The target is ALG13, a UDP-N-acetylglucosamine transferase subunit from Nematocida ausubeli. Its site is formed mostly by loops and helices, with both aromatic and polar side chains.

Target sequence: MRLVITTGSFGFNQLIDRIILSIDIISLQYNEIYIQYGMKEPESLKNLCLDGIPVRIHKVRYYSDINEFVMGADLIITHGGTGTVISLLGNTSLLGNIPFIVIPNKELINNHQVEYCDSISSDIFVSDLDSVVNDILKGGVQKRRLGLSESLWAEEIMPYL

The binder is a nanobody with this starting sequence: EVQLVESGGGLVQPGGSLRLSCAASGRTSRINEVGWFRQAPGQEREFVALIGWRGGGTDYSDSAKGRFTISRDNAKNTVYLQMNSLKPEDTGVYFCAADLIGPSLGLYWGQGTQVTVSS

Folding the sequences together gives this model.
């Protein structure tokens, strides 16, 4: 199975560090992992050693097309940036309703990503750094349709498509 | 495409203040977030502050917290960085960067404005 992780243009190193810390467990279910790391590659990813772990890691700083980057994913983990969430929600019909989990970056001073994710939490699956590995393991082959309201679709997503 | 132009840099004494401006032009309707970054000679660019263009909040680096304030004026397509209590360690070239809503990731960078805090 393929796991895809996005961290936006500015990055989210704690999310990547948490994934790398648990790579041996995650690799039992996901034999391909795509990691978009943003502005600064974290040391855990830069220095990653897979010694005998049967997983392929693909890493990029930035993708040129989110549809191409997430193609064939079984699960998407994202930092919850407004632009990324809008793009994922706008492409659900084209992407076959690939489940995605939003992990807000709570270490920023204002937690602006948390405030945004809370405002739309009824329509998307929001989790945290402490739960993310367990959520990945529970998200195996099951594809879950995230809830979308018609007003969220019409007012927040369609104008950007 | 979006173009960003920084202004307001200069020479200031320790404890002084400066206000930087980042004027955006081009397809500004697609702007998602705008940040300020700085670079001292021989060092990598360092995050200073971030603001959401369409709502959301602001974020600051530890070194900026309590001294710097990021704000926006969407009518003027401009983001500001108010820098107070400046220290020699704040010396560097200050860049603004924006990302856009859309299928691609990446940052659009300005050319930078020099800030020099001399003791």
């Amino acid at each position: 199975m393929r796991l895809v992780i996005t961290t936006g243009s500015f990055g989210f190193n704690q999310l990547i560090d948490r994934i790398i810390l648990s790579i041996d467990i995650i690799s039992l279910q996901y034999n391909e992992i795509y990691i978009q790391y943003g502005m600064k590659e974290p040391e855990s990813l830069k220095n990653l050693c897979l010694d005998g772990i049967p997983v392929r890691i693909h890493k990029v700083r930035y993708y040129s097309d989110i549809n191409e980057f997430v193609m064939g994913a079984d699960l998407i983990i994202t930092h919850g940036g407004t632009g990324t969430v809008i793009s994922l929600l706008g492409n659900t019909s084209l992407l076959g309703n690939i489940p995605f989990i939003v992990i807000p970056n709570k270490e920023l001073i204002n937690n602006h990503q948390v405030e945004y994710c809370d405002s739309i939490s009824s329509d998307i699956f929001v989790s945290d750094l402490d739960s993310v590995v367990n959520d990945i393991l529970k998200g195996g082959v099951q594809k879950r349709r995230l809830g979308l309201s018609e007003s969220l679709w019409a007012e927040e997503i369609m104008p950007y498509l | 495409e979006v173009q960003l132009v920084e202004s307001g840099g200069g020479l200031v004494q320790p404890g002084g203040s400066l206000r930087l401006s980042c004027a955006a032009s081009g397809r500004t309707s697609r702007i998602n977030e705008v940040g300020w970054f700085r670079q001292a000679p021989g060092q990598e660019r360092e995050f200073v502050a971030l603001i959401g263009w369409r709502g959301g909040g602001t974020d600051y680096s530890d070194s900026a917290k309590g001294r710097f304030t990021i704000s926006r004026d969407n009518a003027k397509n401009t983001v500001y960085l108010q820098m107070n209590s400046l220290k020699p360690e704040d010396t560097g070239v200050y860049f603004c960067a924006a990302d856009l809503i859309g299928p691609s990731l990446g940052l659009y960078w300005g050319q930078g404005t020099q800030v020099t805090v001399s003791s």

Numbering runs sequentially along each chain, not by an antibody scheme. Initially, the binder's CDR3 loop lies along target Ser9 and Tyr62 to Ile66, several binder side chains surround target Phe10, and CDR2 reaches target Leu108 and Tyr160.

Every structure and outcome here is computed: a prediction of the interface, not an experiment, judges each variant. Edits are always to the binder, and each variant is compared with the parent sequence, the best design so far.

## Positions 56 and 105

What does Gly56Pro + Leu105Phe do? The pair is predicted to be harmful. In the parent sequence, Gly56 grazes target His112, while Leu105 nestles among target Gly8, Gln36, Tyr62 and Tyr63 and forms a backbone hydrogen bond with Tyr63. The variant cannot be placed reliably. Proline may constrain CDR2 or phenylalanine may crowd the pocket; neither is kept.

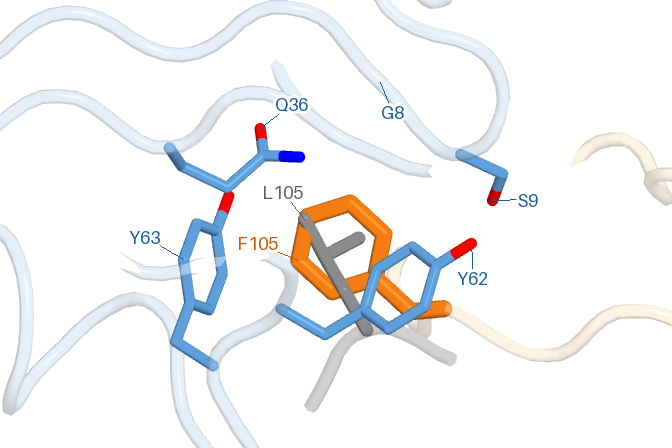
Leu105Phe beside target Gly8, Gln36, Tyr62 and Tyr63, with the old side chain gray, the new one orange and target residues blue. Each close-up shows one of several predicted models, with close polar atoms joined by dashes; the text goes by what most predictions agree on, which may be fewer bonds.

## Position 50

Does Leu50Phe suit an aromatic neighbor? It comes out behind in the prediction. Binder Leu50 rests against target Phe10, and with phenylalanine no dependable binding mode emerges. Aromatic rings can stack well, but this space may fit only the smaller leucine, which stays.

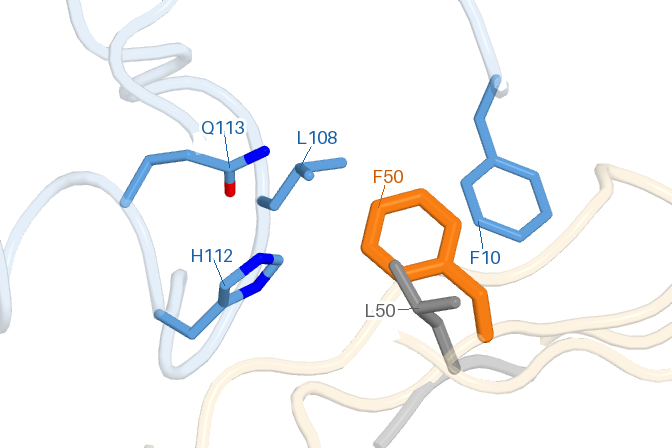
Leu50Phe near target Phe10, Leu108 and His112.

## Positions 55 and 59

How does Gly55Ser + Asp59Ile fare? This variant is predicted to bind better and becomes the parent sequence. Ser55 meets target His112, where glycine had no lasting contact. Ile59 keeps aspartate's contact with target Leu108 and adds Glu107. A hydrocarbon plausibly suits a leucine and a nearby acid better than a negative charge does, though neither edit can claim the gain alone.

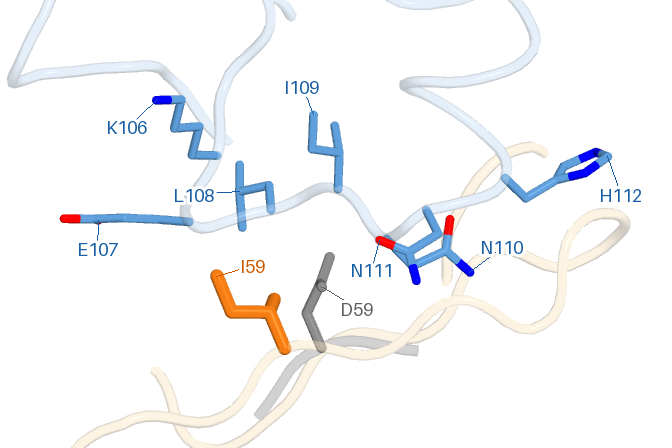
Asp59Ile beside target Glu107 and Leu108.

## Positions 58 and 59

What about the larger side chains of Thr58Arg + Ile59Phe? The calculation disfavors them, and both are dropped. Arg58 only brushes target Asn110, as threonine does, and Phe59 meets the same target Glu107 and Leu108 as isoleucine. The contacts do not explain the loss.

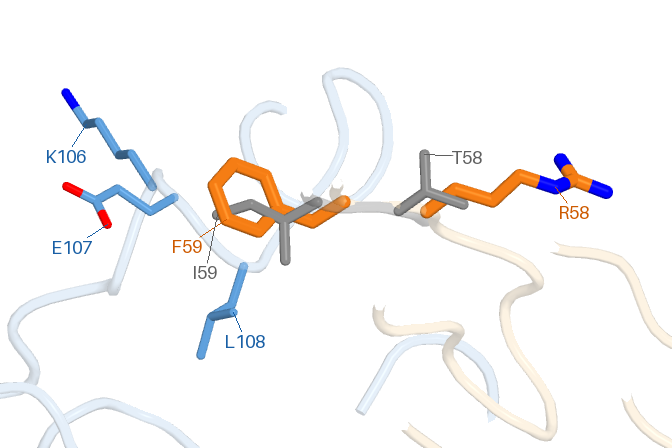
Thr58Arg + Ile59Phe near target Lys106, Glu107 and Leu108.

## Position 52

Is there a place for an acid, through Gly52Asp? The edit is predicted to be helpful and is carried forward. Glycine has no stable partner here, whereas Asp52 hydrogen-bonds to target Thr82. Binder Asn32 also gains a hydrogen bond to the backbone of target Gly83, and binder Arg54 settles against Thr82, although binder Asp99 leaves target Phe10. The carboxylate probably anchors this part of the interface.

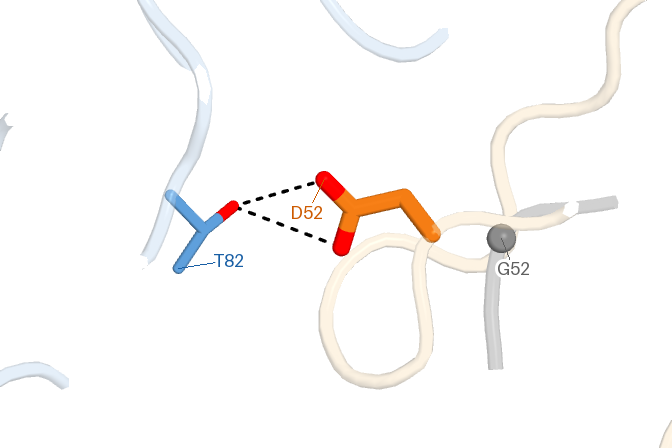
Gly52Asp beside target Thr82.

## Positions 52 and 59

What happens with Asp52Gly + Ile59Val? The variant is inferior by the score and is set aside. The bond to target Thr82 disappears, as do the accompanying Asn32 and Arg54 contacts and that of binder Ile101 with target Gly83. Val59 retains target Leu108 and adds Asn110. Losing aspartate is the likelier cause, but valine is not tested alone.

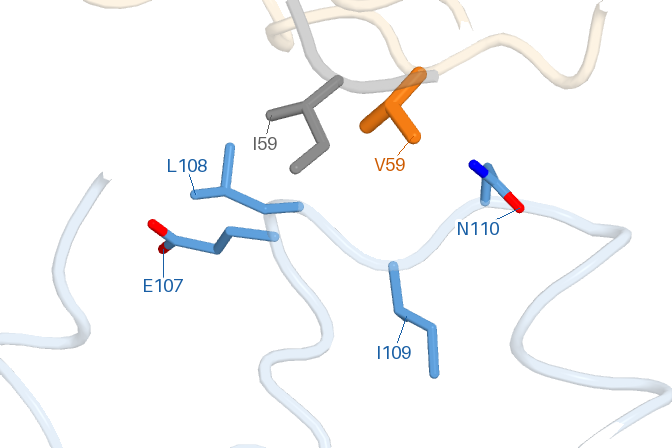
Ile59Val beside target Leu108 and Asn110.

## Positions 52 and 104

Can Asp52Leu + Ser104Trp serve instead of two polar residues? It falls far behind in the prediction, with no trustworthy placement on the target. Leucine cannot reproduce aspartate's hydrogen bond to target Thr82, and tryptophan may be too large where serine touches target Ser64. Either could be responsible, and the parent sequence stands.

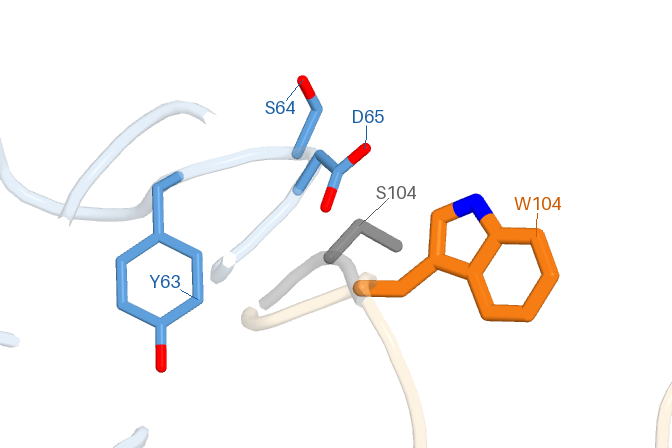
Ser104Trp near target Tyr63, Ser64 and Asp65.

## Position 58

Does the methyl group removed by Thr58Ser matter? The edit is predicted to be harmless, but no improvement, so threonine stays. Thr58 now hydrogen-bonds to target Asn110; Ser58 bonds instead to the backbone of target Ile109, which binder Tyr60 also reaches. One set of polar contacts apparently substitutes for another.

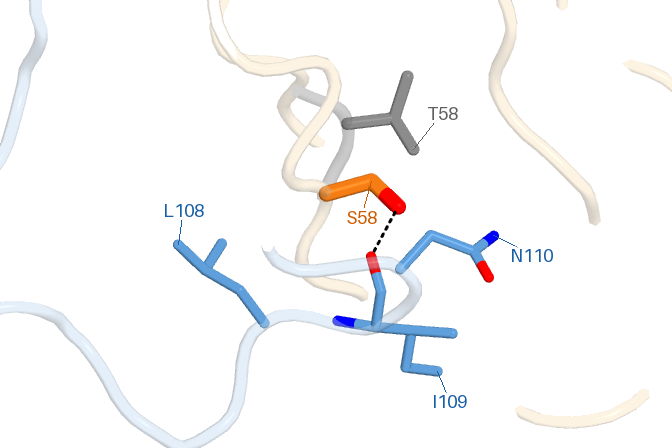
Thr58Ser beside target Leu108, Ile109 and Asn110.

## Positions 35 and 98

And Gly35Leu + Ala98Pro? This pair is predicted to bind far worse and is discarded. Both original residues lightly touch target Phe10, while neither replacement holds a contact. Binder Glu33 and Phe37 lose Phe10 too, despite new CDR1 bonds to target Pro159 and Tyr160. Added bulk or a constrained backbone may disrupt the surface that receives the ring.

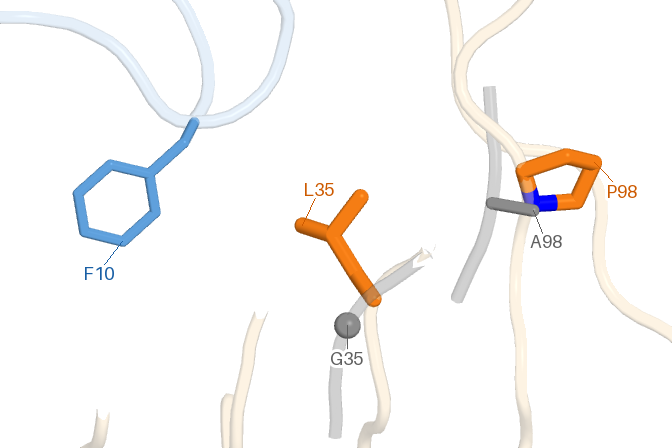
Gly35Leu + Ala98Pro near target Phe10.

## Positions 58 and 59 again

Where does Thr58His + Ile59Leu land? It is about level by the score, leaving the parent sequence unchanged. His58 trades the hydrogen bond with target Asn110 for contact with target Ile109, and Leu59 preserves the contact with target Leu108. Similar aliphatic side chains may serve equally at 59, unless the two edits offset each other.

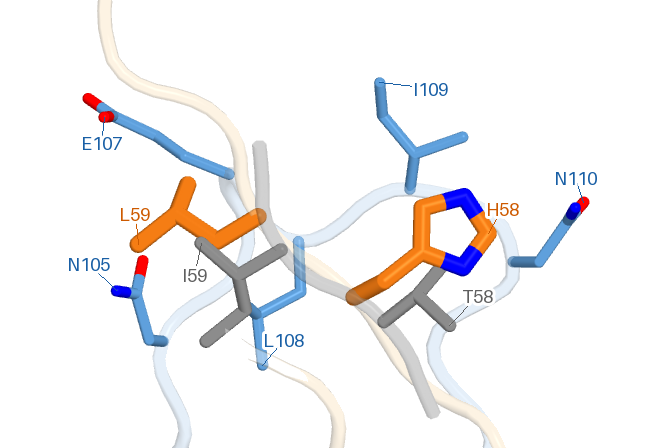
Thr58His + Ile59Leu near target Leu108, Ile109 and Asn110.

## Positions 33 and 58

What follows from Glu33Lys + Thr58Ala, which includes a charge reversal? It is disfavored by the calculation and not retained. Lys33 still lies against target Phe10 and adds a hydrogen bond to target Gln113, but Ala58 loses target Asn110. The binder's Asn32, Asp52 and Arg54 also lose their contacts with target Thr82 or Gly83, which may outweigh the new bond.

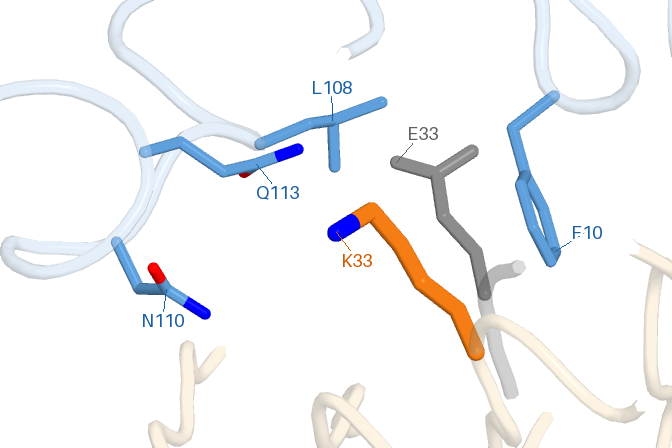
Glu33Lys near target Phe10 and Gln113.

## Position 33

Is a short side chain enough, as in Glu33Ala? The edit is predicted to be very harmful, so glutamate remains. The contact with target Phe10 gives way to an uncertain binding mode. Glutamate and lysine both reach that ring, suggesting that side-chain length matters here, although charge may also contribute.

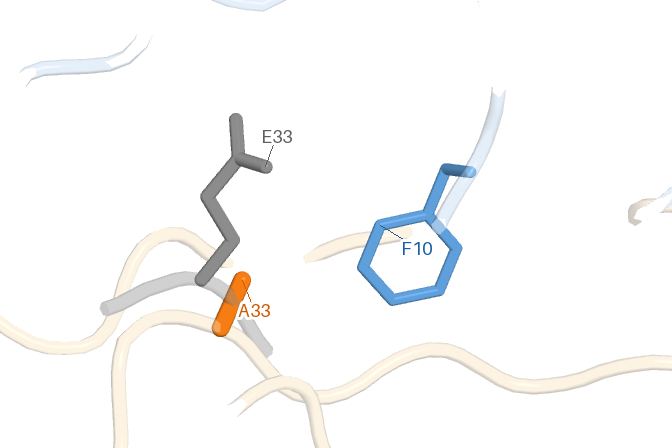
Glu33Ala beside target Phe10.

## Position 57

What does Gly57Ala change? The calculation is essentially indifferent, and glycine is kept. Gly57 skims target His112, whereas Ala57 touches target Leu108, and binder Ile59 reaches target Asn105. There seems to be room for a methyl group, but extra contact need not bring a predicted gain.

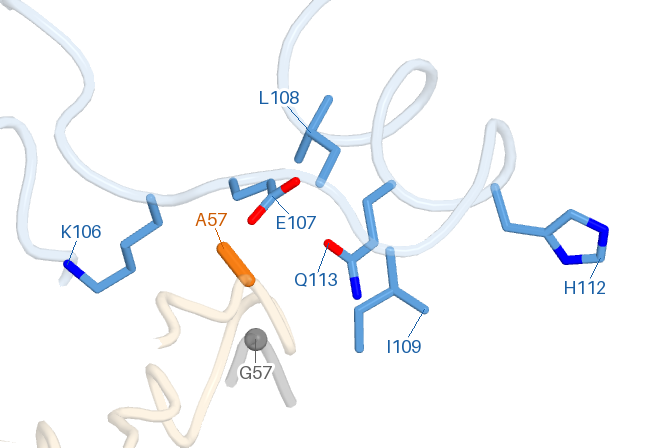
Gly57Ala near target Leu108 and His112.

## Positions 99 and 102

How does CDR3 take Asp99His + Gly102Tyr? The variant is far inferior by the score, cannot be positioned with confidence, and is dropped. In the parent sequence, Asp99 hydrogen-bonds to target Ser9, and the Gly102 backbone bonds to target Ser87. Rings at these positions could disturb either bond or the loop's shape.

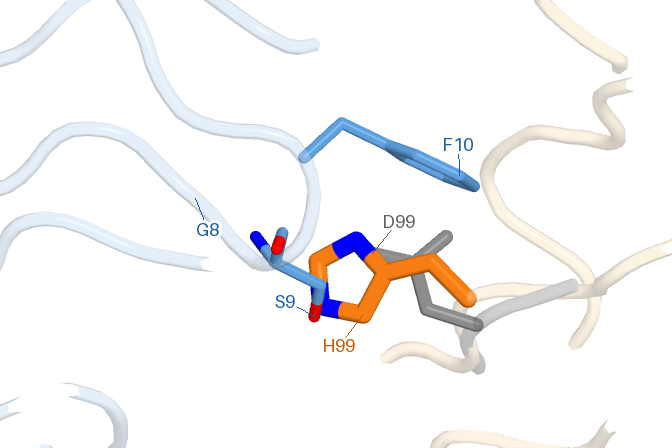
Asp99His near target Gly8, Ser9 and Phe10, with the variant laid onto the earlier design's pose.

## Positions 29 and 54

What comes of the hydrophobic pair Ser29Phe + Arg54Ile? It comes out ahead in the prediction and is adopted. Ser29 grazes target Tyr160, while Phe29 finds no consistent partner. Arg54 has a salt bridge with target Glu156 and hydrogen bonds to target Tyr160 and the Glu155 backbone. Ile54 gives these up, keeps target Thr82 and gains target Ile157. Nonpolar packing may be worth more here than those polar bonds, though the edits are not separated.

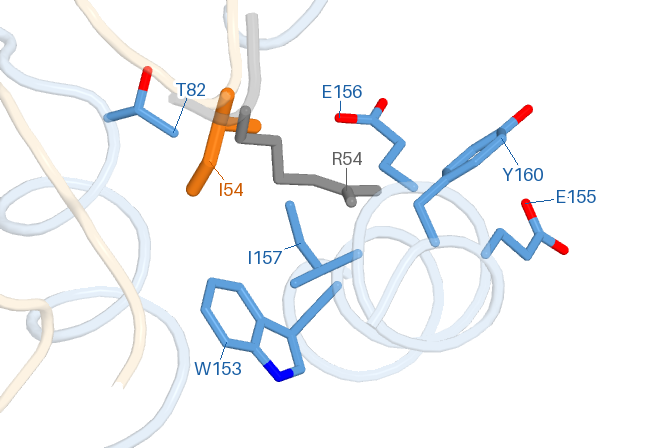
Arg54Ile near target Thr82, Glu156, Ile157 and Tyr160.

## The resulting design

The best design carries Ser29Phe + Gly52Asp + Arg54Ile + Gly55Ser + Asp59Ile. It is predicted to bind far better than the start, with moderate confidence in the modelled interface.

Final sequence: EVQLVESGGGLVQPGGSLRLSCAASGRTFRINEVGWFRQAPGQEREFVALIDWISGGTIYSDSAKGRFTISRDNAKNTVYLQMNSLKPEDTGVYFCAADLIGPSLGLYWGQGTQVTVSS

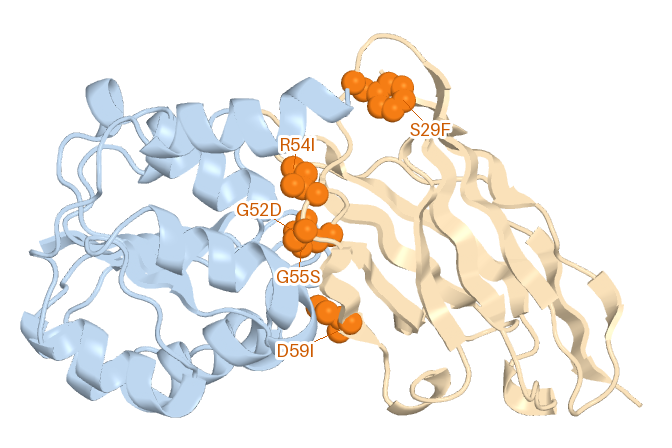
The final complex, with the target pale blue, the binder pale orange and side chains that differ from the start as orange spheres.

What does this target want from a binder? Around target Phe10, the predictions favor keeping binder Glu33, Phe37 and Leu50, with small residues at 35 and 98. Along target Ser9 and Tyr62 to Ile66, they favor the original CDR3, including the hydrogen-bonding Asp99, flexible Gly102, small Ser104 and aliphatic Leu105, although these are tested only in paired edits.

In CDR2, the predictions favor a hydrogen-bond acceptor at 52 for target Thr82, aspartate being the only gain traced to a single edit. With less certainty, they favor aliphatic side chains at 54, against target Ile157, and at 59, against target Leu108, along with serine at 55. Positions 57 and 58 tolerate some change without benefit.

The predictions argue against truncating Glu33, enlarging Leu50 or removing Asp52, and every variant that puts a new ring into CDR3 comes out behind.